The target is an ArnR1-like winged helix-turn-helix domain-containing protein from unclassified Nitrososphaerota.

Target sequence: MLEGKLGALEIFESILVNLSGGPVRRTHLTHKANLDSRLATKHIGTLIELGLVTKLAREGSYFIATGKGRDFLEQYYELVKLVNSNRTVIID

Starting binder sequence: DEDDDDDFFELFLDNDENSREAYEKWRKDMEKSHEKMRRLVKKWAADSPPDSPEAYAELIYLVEEFYNEEMRRMDRAWERVRRRRRRRRRRRRR

Structure prediction before any mutation:
Amino acid sequence: MLEGKLGALEIFESILVNLSGGPVRRTHLTHKANLDSRLATKHIGTLIELGLVTKLAREGSYFIATGKGRDFLEQYYELVKLVNSNRTVIID
Amino acid sequence: DEDDDDDFFELFLDNDENSREAYEKWRKDMEKSHEKMRRLVKKWAADSPPDSPEAYAELIYLVEEFYNEEMRRMDRAWERVRRRRRRRRRRRRR
Repeated sequence: MLEGKLGALEIFESILVNLSGGPVRRTHLTHKANLDSRLATKHIGTLIELGLVTKLAREGSYFIATGKGRDFLEQYYELVKLVNSNRTVIID
Repeated sequence: DEDDDDDFFELFLDNDENSREAYEKWRKDMEKSHEKMRRLVKKWAADSPPDSPEAYAELIYLVEEFYNEEMRRMDRAWERVRRRRRRRRRRRRR
């Protein structure tokens, strides 16, 4: 579904923003991003394959956002900012 | 949320051309932002090829679908604004 894929970008953003403050354990990240375990496994895995997130060795599967992850988040917010600006200009 | 749309629409009620110019500027800005995102992803693919081509294909697809969905939504909203303005103008001229 196209809307399901659109939701995936929002999930990517949720994961990345919750990693902005430093390393987060998997269970805390899943909770903070409001994901069930299956969605968390899928989307964290995809972000690792893309190089936007990396897993820290040991101490219970901590994750961090990489430089690529932060760059993606910046570009995503620039796009969302344009969408929100247009909502204040055009949306009925 | 829908009330916010009406408030902004009133800010531009005096001139259709202002609304058209703002809409056209938005389309240009969206295309520019989309192209920046495409260049970023292409750079990543070129500098550090993905471990899985499927992951990059999915990211590109998601970015394309996000842009297309937002464009469709905005085009529909713009058409609604234009119809409301045409109705108000006809009522005022009569």

None of these binders has been made or assayed, and all structures and binding effects are predictions.

## Candidate 1

M37L+M74S likely gives a far poorer binder than the starting design, which remains the running best. Binder M37, in helix 2, lies against target F72 and Q75, while M74, in helix 3, meets target N86 and I90. The variant cannot be placed reliably, so the cause could be leucine's branched shape, serine's small size or both.

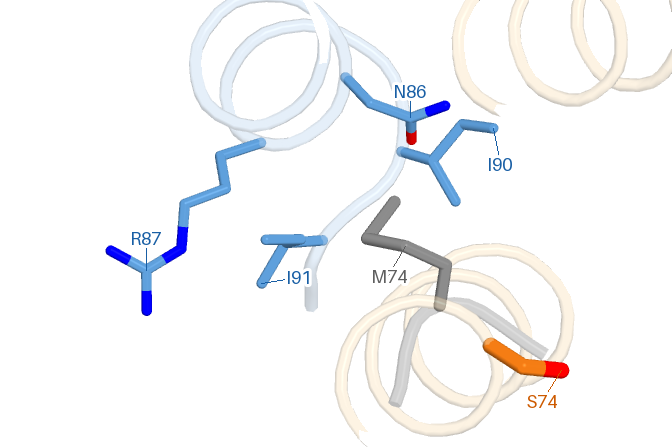
M74S overlaid on the earlier pose, with the old side chain gray, the new one orange and target N86, R87, I90 and I91 blue. Throughout, dashed lines are the polar contacts of just the one model drawn; the discussion ignores those that don't recur across predictions.

## Candidate 2

Predicted binding moves upward after D5I+S52N, making this the running best. In a binder loop, S52 only grazes target E49, whereas the longer N52 hydrogen-bonds to it. In helix 1, I5 gives up the faint contact of D5 with target R87. Elsewhere, binder W26 gains a hydrogen bond to the backbone of target L82, and helix 3 loses contacts with target K5 and L6. The new hydrogen bonds may explain the gain, although neither substitution is isolated.

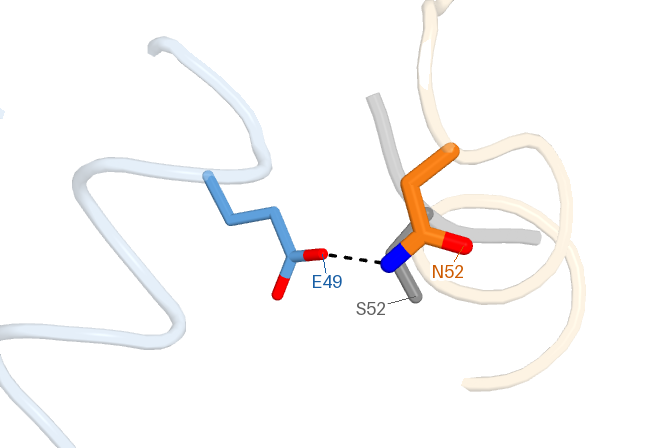
S52N beside target E49.

## Candidate 3

Once M37K+L62A is in the sequence, affinity is expected to be much lower, and the pair is discarded. Binder M37 rests against target F72, Q75 and Y76, and L62, in helix 3, covers target A8, L9 and F12. No dependable pose emerges, plausibly because lysine brings charge to a largely aromatic patch while alanine leaves a hydrophobic one underfilled.

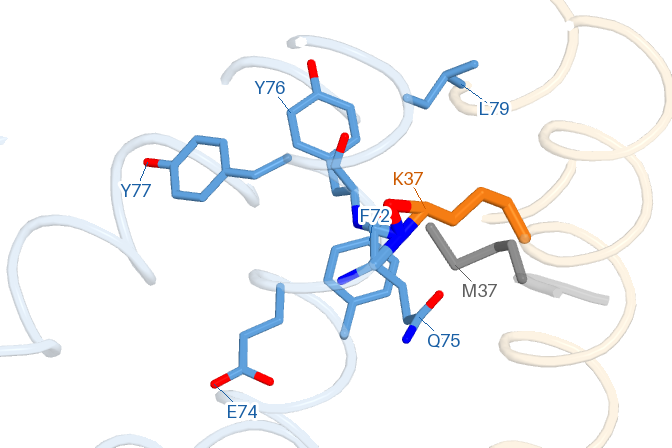
M37K among target residues including F72, Q75, Y76 and L79.

## Candidate 4

With D3N, the binder is likely on par with the running best, which is retained. Neither side chain at this helix 1 position engages the target consistently, so removing the charge appears to matter little.

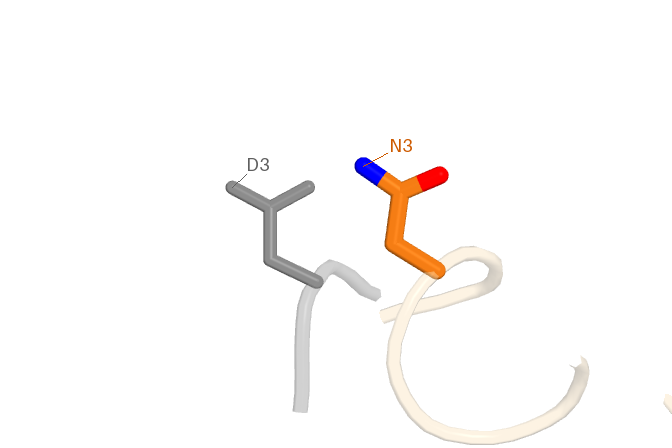
D3N, with no target residue near enough to draw.

## Candidate 5

Modelled binding moves neither up nor down after F8Y, which is not kept. Binder loop residue F8 brushes target T88 and V89, and tyrosine finds no lasting partner for its ring or added hydroxyl.

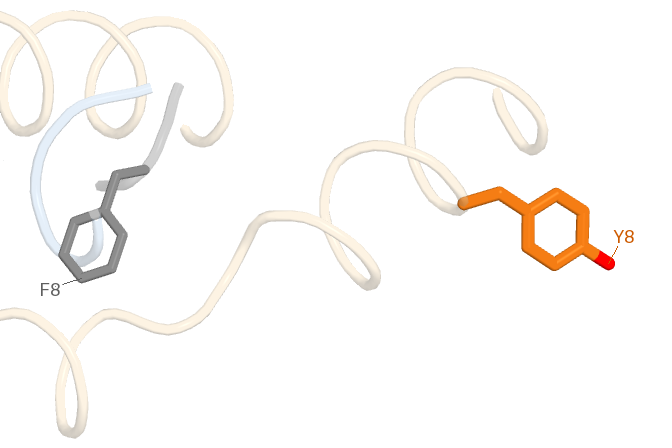
F8Y, with the old binder overlaid on the new pose and no target residue in range.

## Candidate 6

With F8M+M37Q in place, predicted affinity is far lower, and the running best stands. The variant has no trustworthy pose. Since binder F8 only skims target T88 and V89, suspicion falls on the polar amide that replaces M37 beside target F72 and Y76, though the two effects cannot be separated.

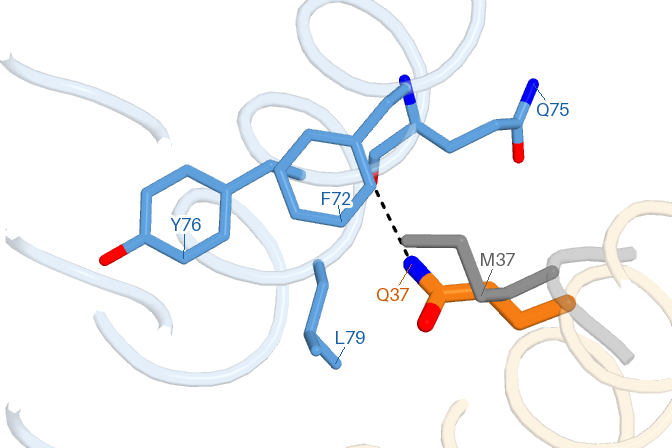
M37Q with target F72, Q75, Y76 and L79.

## Candidate 7

E10P+M30F likely makes a better binder, and it becomes the running best. In helix 2, F30 meets the same target residues as methionine, L79, L82 and V83, while binder W26 gains packing against target L82 and binder M37 against target L79. The broad ring may fill this aliphatic patch more fully. Loop position 10 has no persistent contact before or after, but proline could contribute by stiffening the loop.

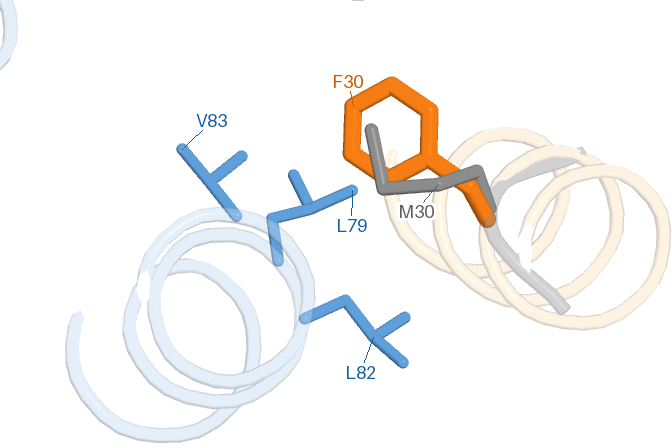
M30F with target L79, L82 and V83.

## Candidate 8

After F12D+V63A, computed binding stays level, and the pair is set aside. The binder loop loses the marginal contact of its F12 with target V89, while position 63 in helix 3 grazes target L9 with either side chain. Neither original residue appears to bear much of the interface.

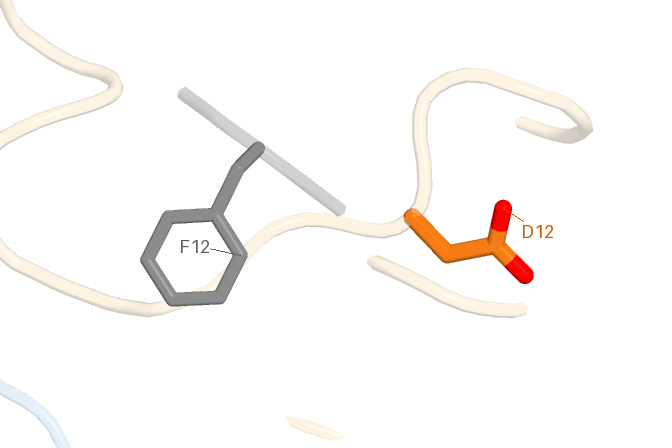
Binder F12D, with the old binder overlaid on the new pose and no target residue in range.

## Candidate 9

Once D7I+E65Q is introduced, expected affinity is unchanged, as is the running best. In helix 1, D7 rests on target I91, whereas I7 only brushes target N86, V89 and I90. In helix 3, position 65 trades a faint contact with target K5 for one with target L2. Such glancing contacts probably contribute little.

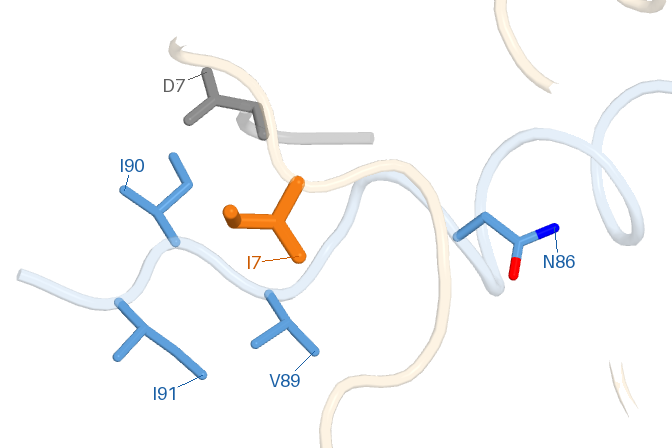
D7I near target N86, V89, I90 and I91.

## Candidate 10

F66Y+R73H likely leaves the binder on par with the running best and is not adopted. In helix 3, Y66 keeps the ring's contacts with target L9 and L79 but loses target V83. H73 removes a positive charge close to target R87. Any relief of repulsion seems either small or offset by the lost packing.

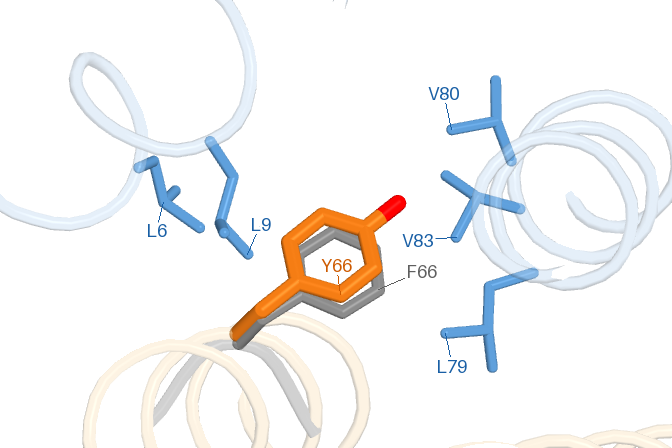
F66Y with target L6, L9, L79, V80 and V83.

## Candidate 11

Predicted binding neither rises nor falls after F12H+F66Y, so the running best holds. Binder position 12 shifts its light contact from target V89 to I91, and binder Y66 again keeps target L9 and L79 without V83. Both tyrosine variants suggest that this hydrophobic site tolerates a hydroxyl without rewarding it.

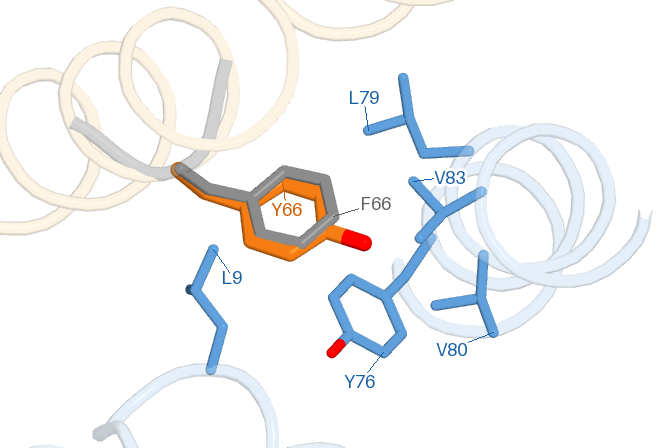
F66Y with target L9, Y76, L79, V80 and V83.

## Candidate 12

With F9L+L62W in the sequence, modelled affinity is unchanged, and neither substitution is kept. Binder loop position 9 remains peripheral. W62 retains target A8 and L9 but loses target F12, and binder L59 parts from target F72. The larger side chain apparently preserves hydrophobic cover without improving the fit.

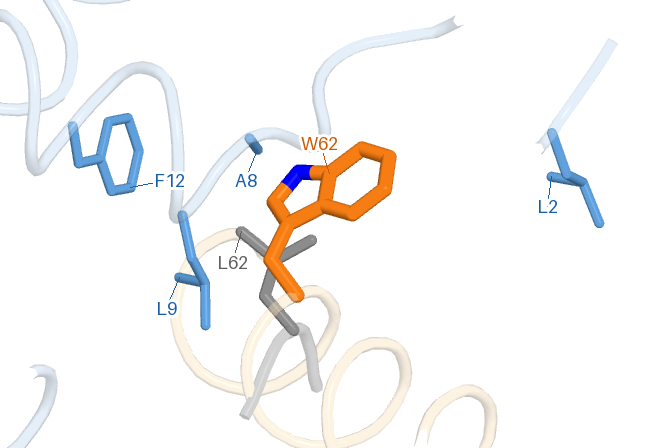
L62W with target L2, A8, L9 and F12.

## Candidate 13

K36E+M37E likely yields a far poorer binder than the running best and is dropped. In helix 2, K36 lies along target Q75 and forms a salt bridge with target E78, while M37 contacts target F72, Q75, Y76 and L79. The variant's pose is uncertain, but E36 would be expected to repel target E78, and E37 would put charge against a mostly nonpolar surface.

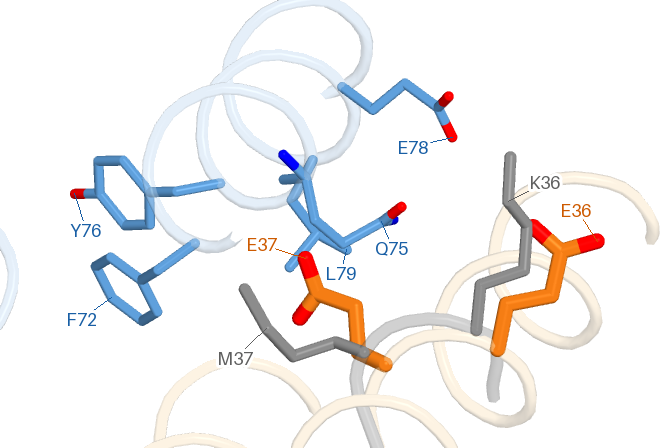
K36E+M37E overlaid on the earlier pose, with target F72, Q75, Y76, E78 and L79.

## Candidate 14

Computed binding holds steady after K36R+L40M, leaving the running best in place. Binder R36 preserves the salt bridge to target E78, and M40, a helical turn away, extends leucine's contact with target D71 to F72 and Q75. Losses may balance this, as binder S33 gives up hydrogen bonding to target Q75 and binder L59 leaves target F72.

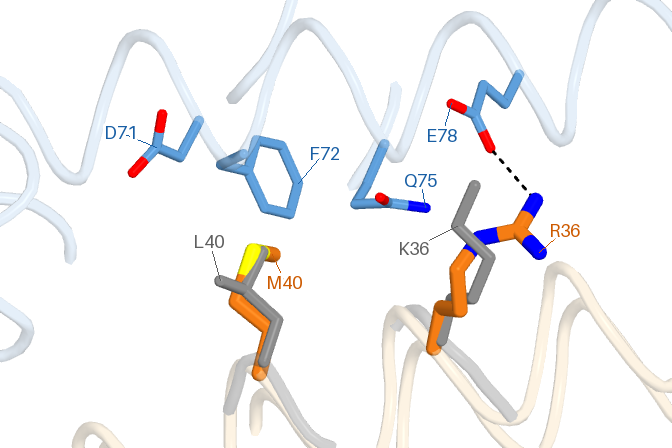
K36R+L40M with target D71, F72, Q75 and E78.

## Candidate 15

Once P53A is in the sequence, predicted affinity is higher, and this becomes the running best. Neither proline nor alanine, early in helix 3, makes a stable target contact. However, neighbouring N52 gains a hydrogen bond to the backbone of target E49, and binder W44 and E65 gain contacts with target D71 and L6, respectively. The benefit is presumably indirect: removing the proline ring may let the helix and preceding loop settle more favorably.

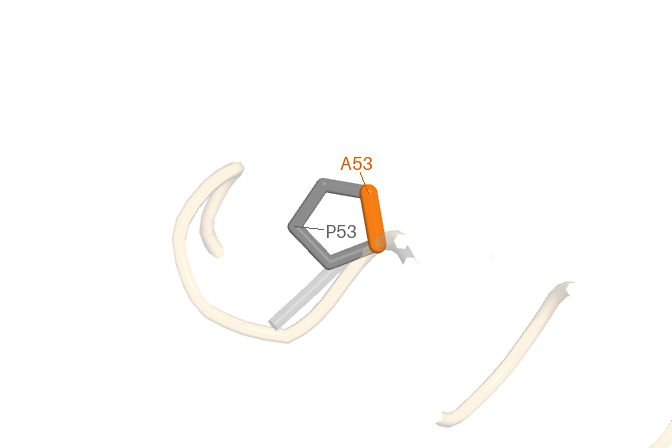
P53A, with no target residue near enough to draw.

## Candidate 16

A binder carrying D7L+K25R likely matches the running best, which is retained. Unlike the aspartate here, L7 reaches target I90, while position 25 in helix 2 stays unengaged. Binder E65 loses target L6, perhaps cancelling the added hydrophobic contact.

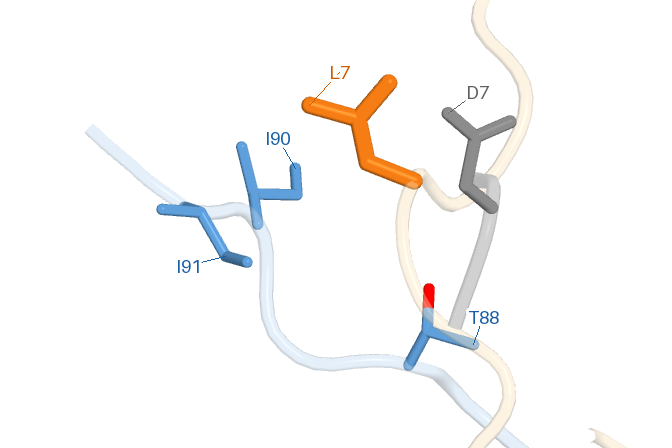
D7L near target T88, I90 and I91, with the old binder overlaid on the new pose.

## Candidate 17

Modelled binding moves in neither direction after M37F+E70K, and the pair is not carried forward. Binder F37 keeps methionine's contacts with target F72, Q75, Y76 and L79, suggesting that a nonpolar side chain of similar reach can serve. Position 70 in helix 3 meets target V83 with either charge, probably through its aliphatic stem.

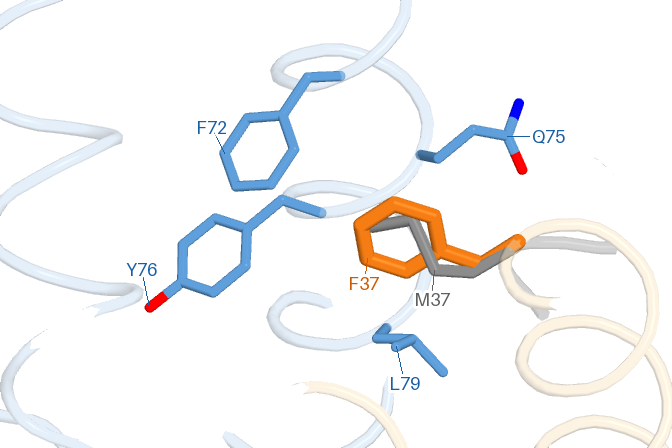
M37F with target F72, Q75, Y76 and L79.

## Candidate 18

With F8L+L13F, affinity is expected to stay the same, and the running best is unaltered. Binder L8 sits more fully against target I90 than F8 does, while loop position 13 remains without a steady partner. Binder E65 again loses target L6, and closer contact with the target's tail brings no evident net benefit.

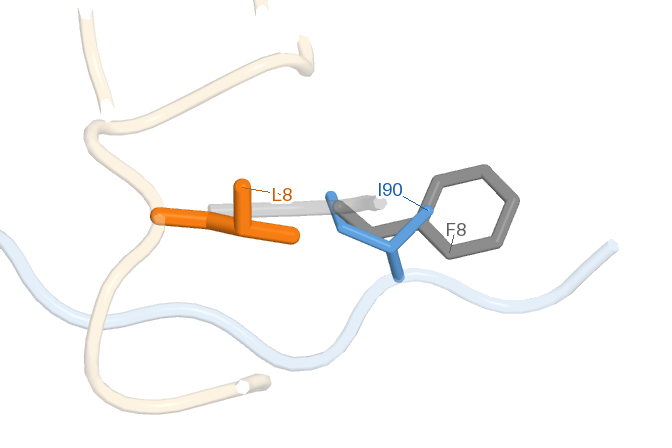
F8L beside target I90, with the old binder overlaid on the new pose.

## The resulting design

The best design overall carries D5I+E10P+M30F+S52N+P53A and is predicted to bind far better than the start.

Final binder sequence: DEDDIDDFFPLFLDNDENSREAYEKWRKDFEKSHEKMRRLVKKWAADSPPDNAEAYAELIYLVEEFYNEEMRRMDRAWERVRRRRRRRRRRRRR

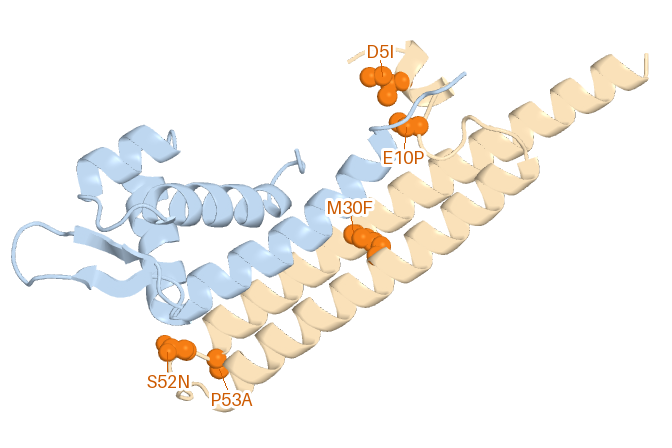
The final complex, with the target pale blue, the binder pale orange and side chains that differ from the start as orange spheres.

The predictions favor a broad hydrophobic face built from binder helices 2 and 3. In helix 2, they favor phenylalanine at 30 against target L79, L82 and V83, methionine or phenylalanine at 37 against target F72 and Y76, and lysine or arginine at 36 opposite target E78. In helix 3, leucine or tryptophan at 62 and an aromatic ring at 66 cover the surface around target L9. Binder W26, W44, Y56 and L59 also line the interface, although they are never varied. Between the helices, the preferred design has a hydrogen-bonding asparagine at 52 near target E49, followed by alanine rather than proline.

The changes to avoid center on binder position 37: every large predicted loss includes leucine, lysine, glutamine or glutamate there. Each comes with a second substitution, so shrinking binder L62 or M74, or reversing the charge of K36, also warrants caution. Adding hydrophobic contact between the binder's N-terminal region and the target's tail offers no predicted gain.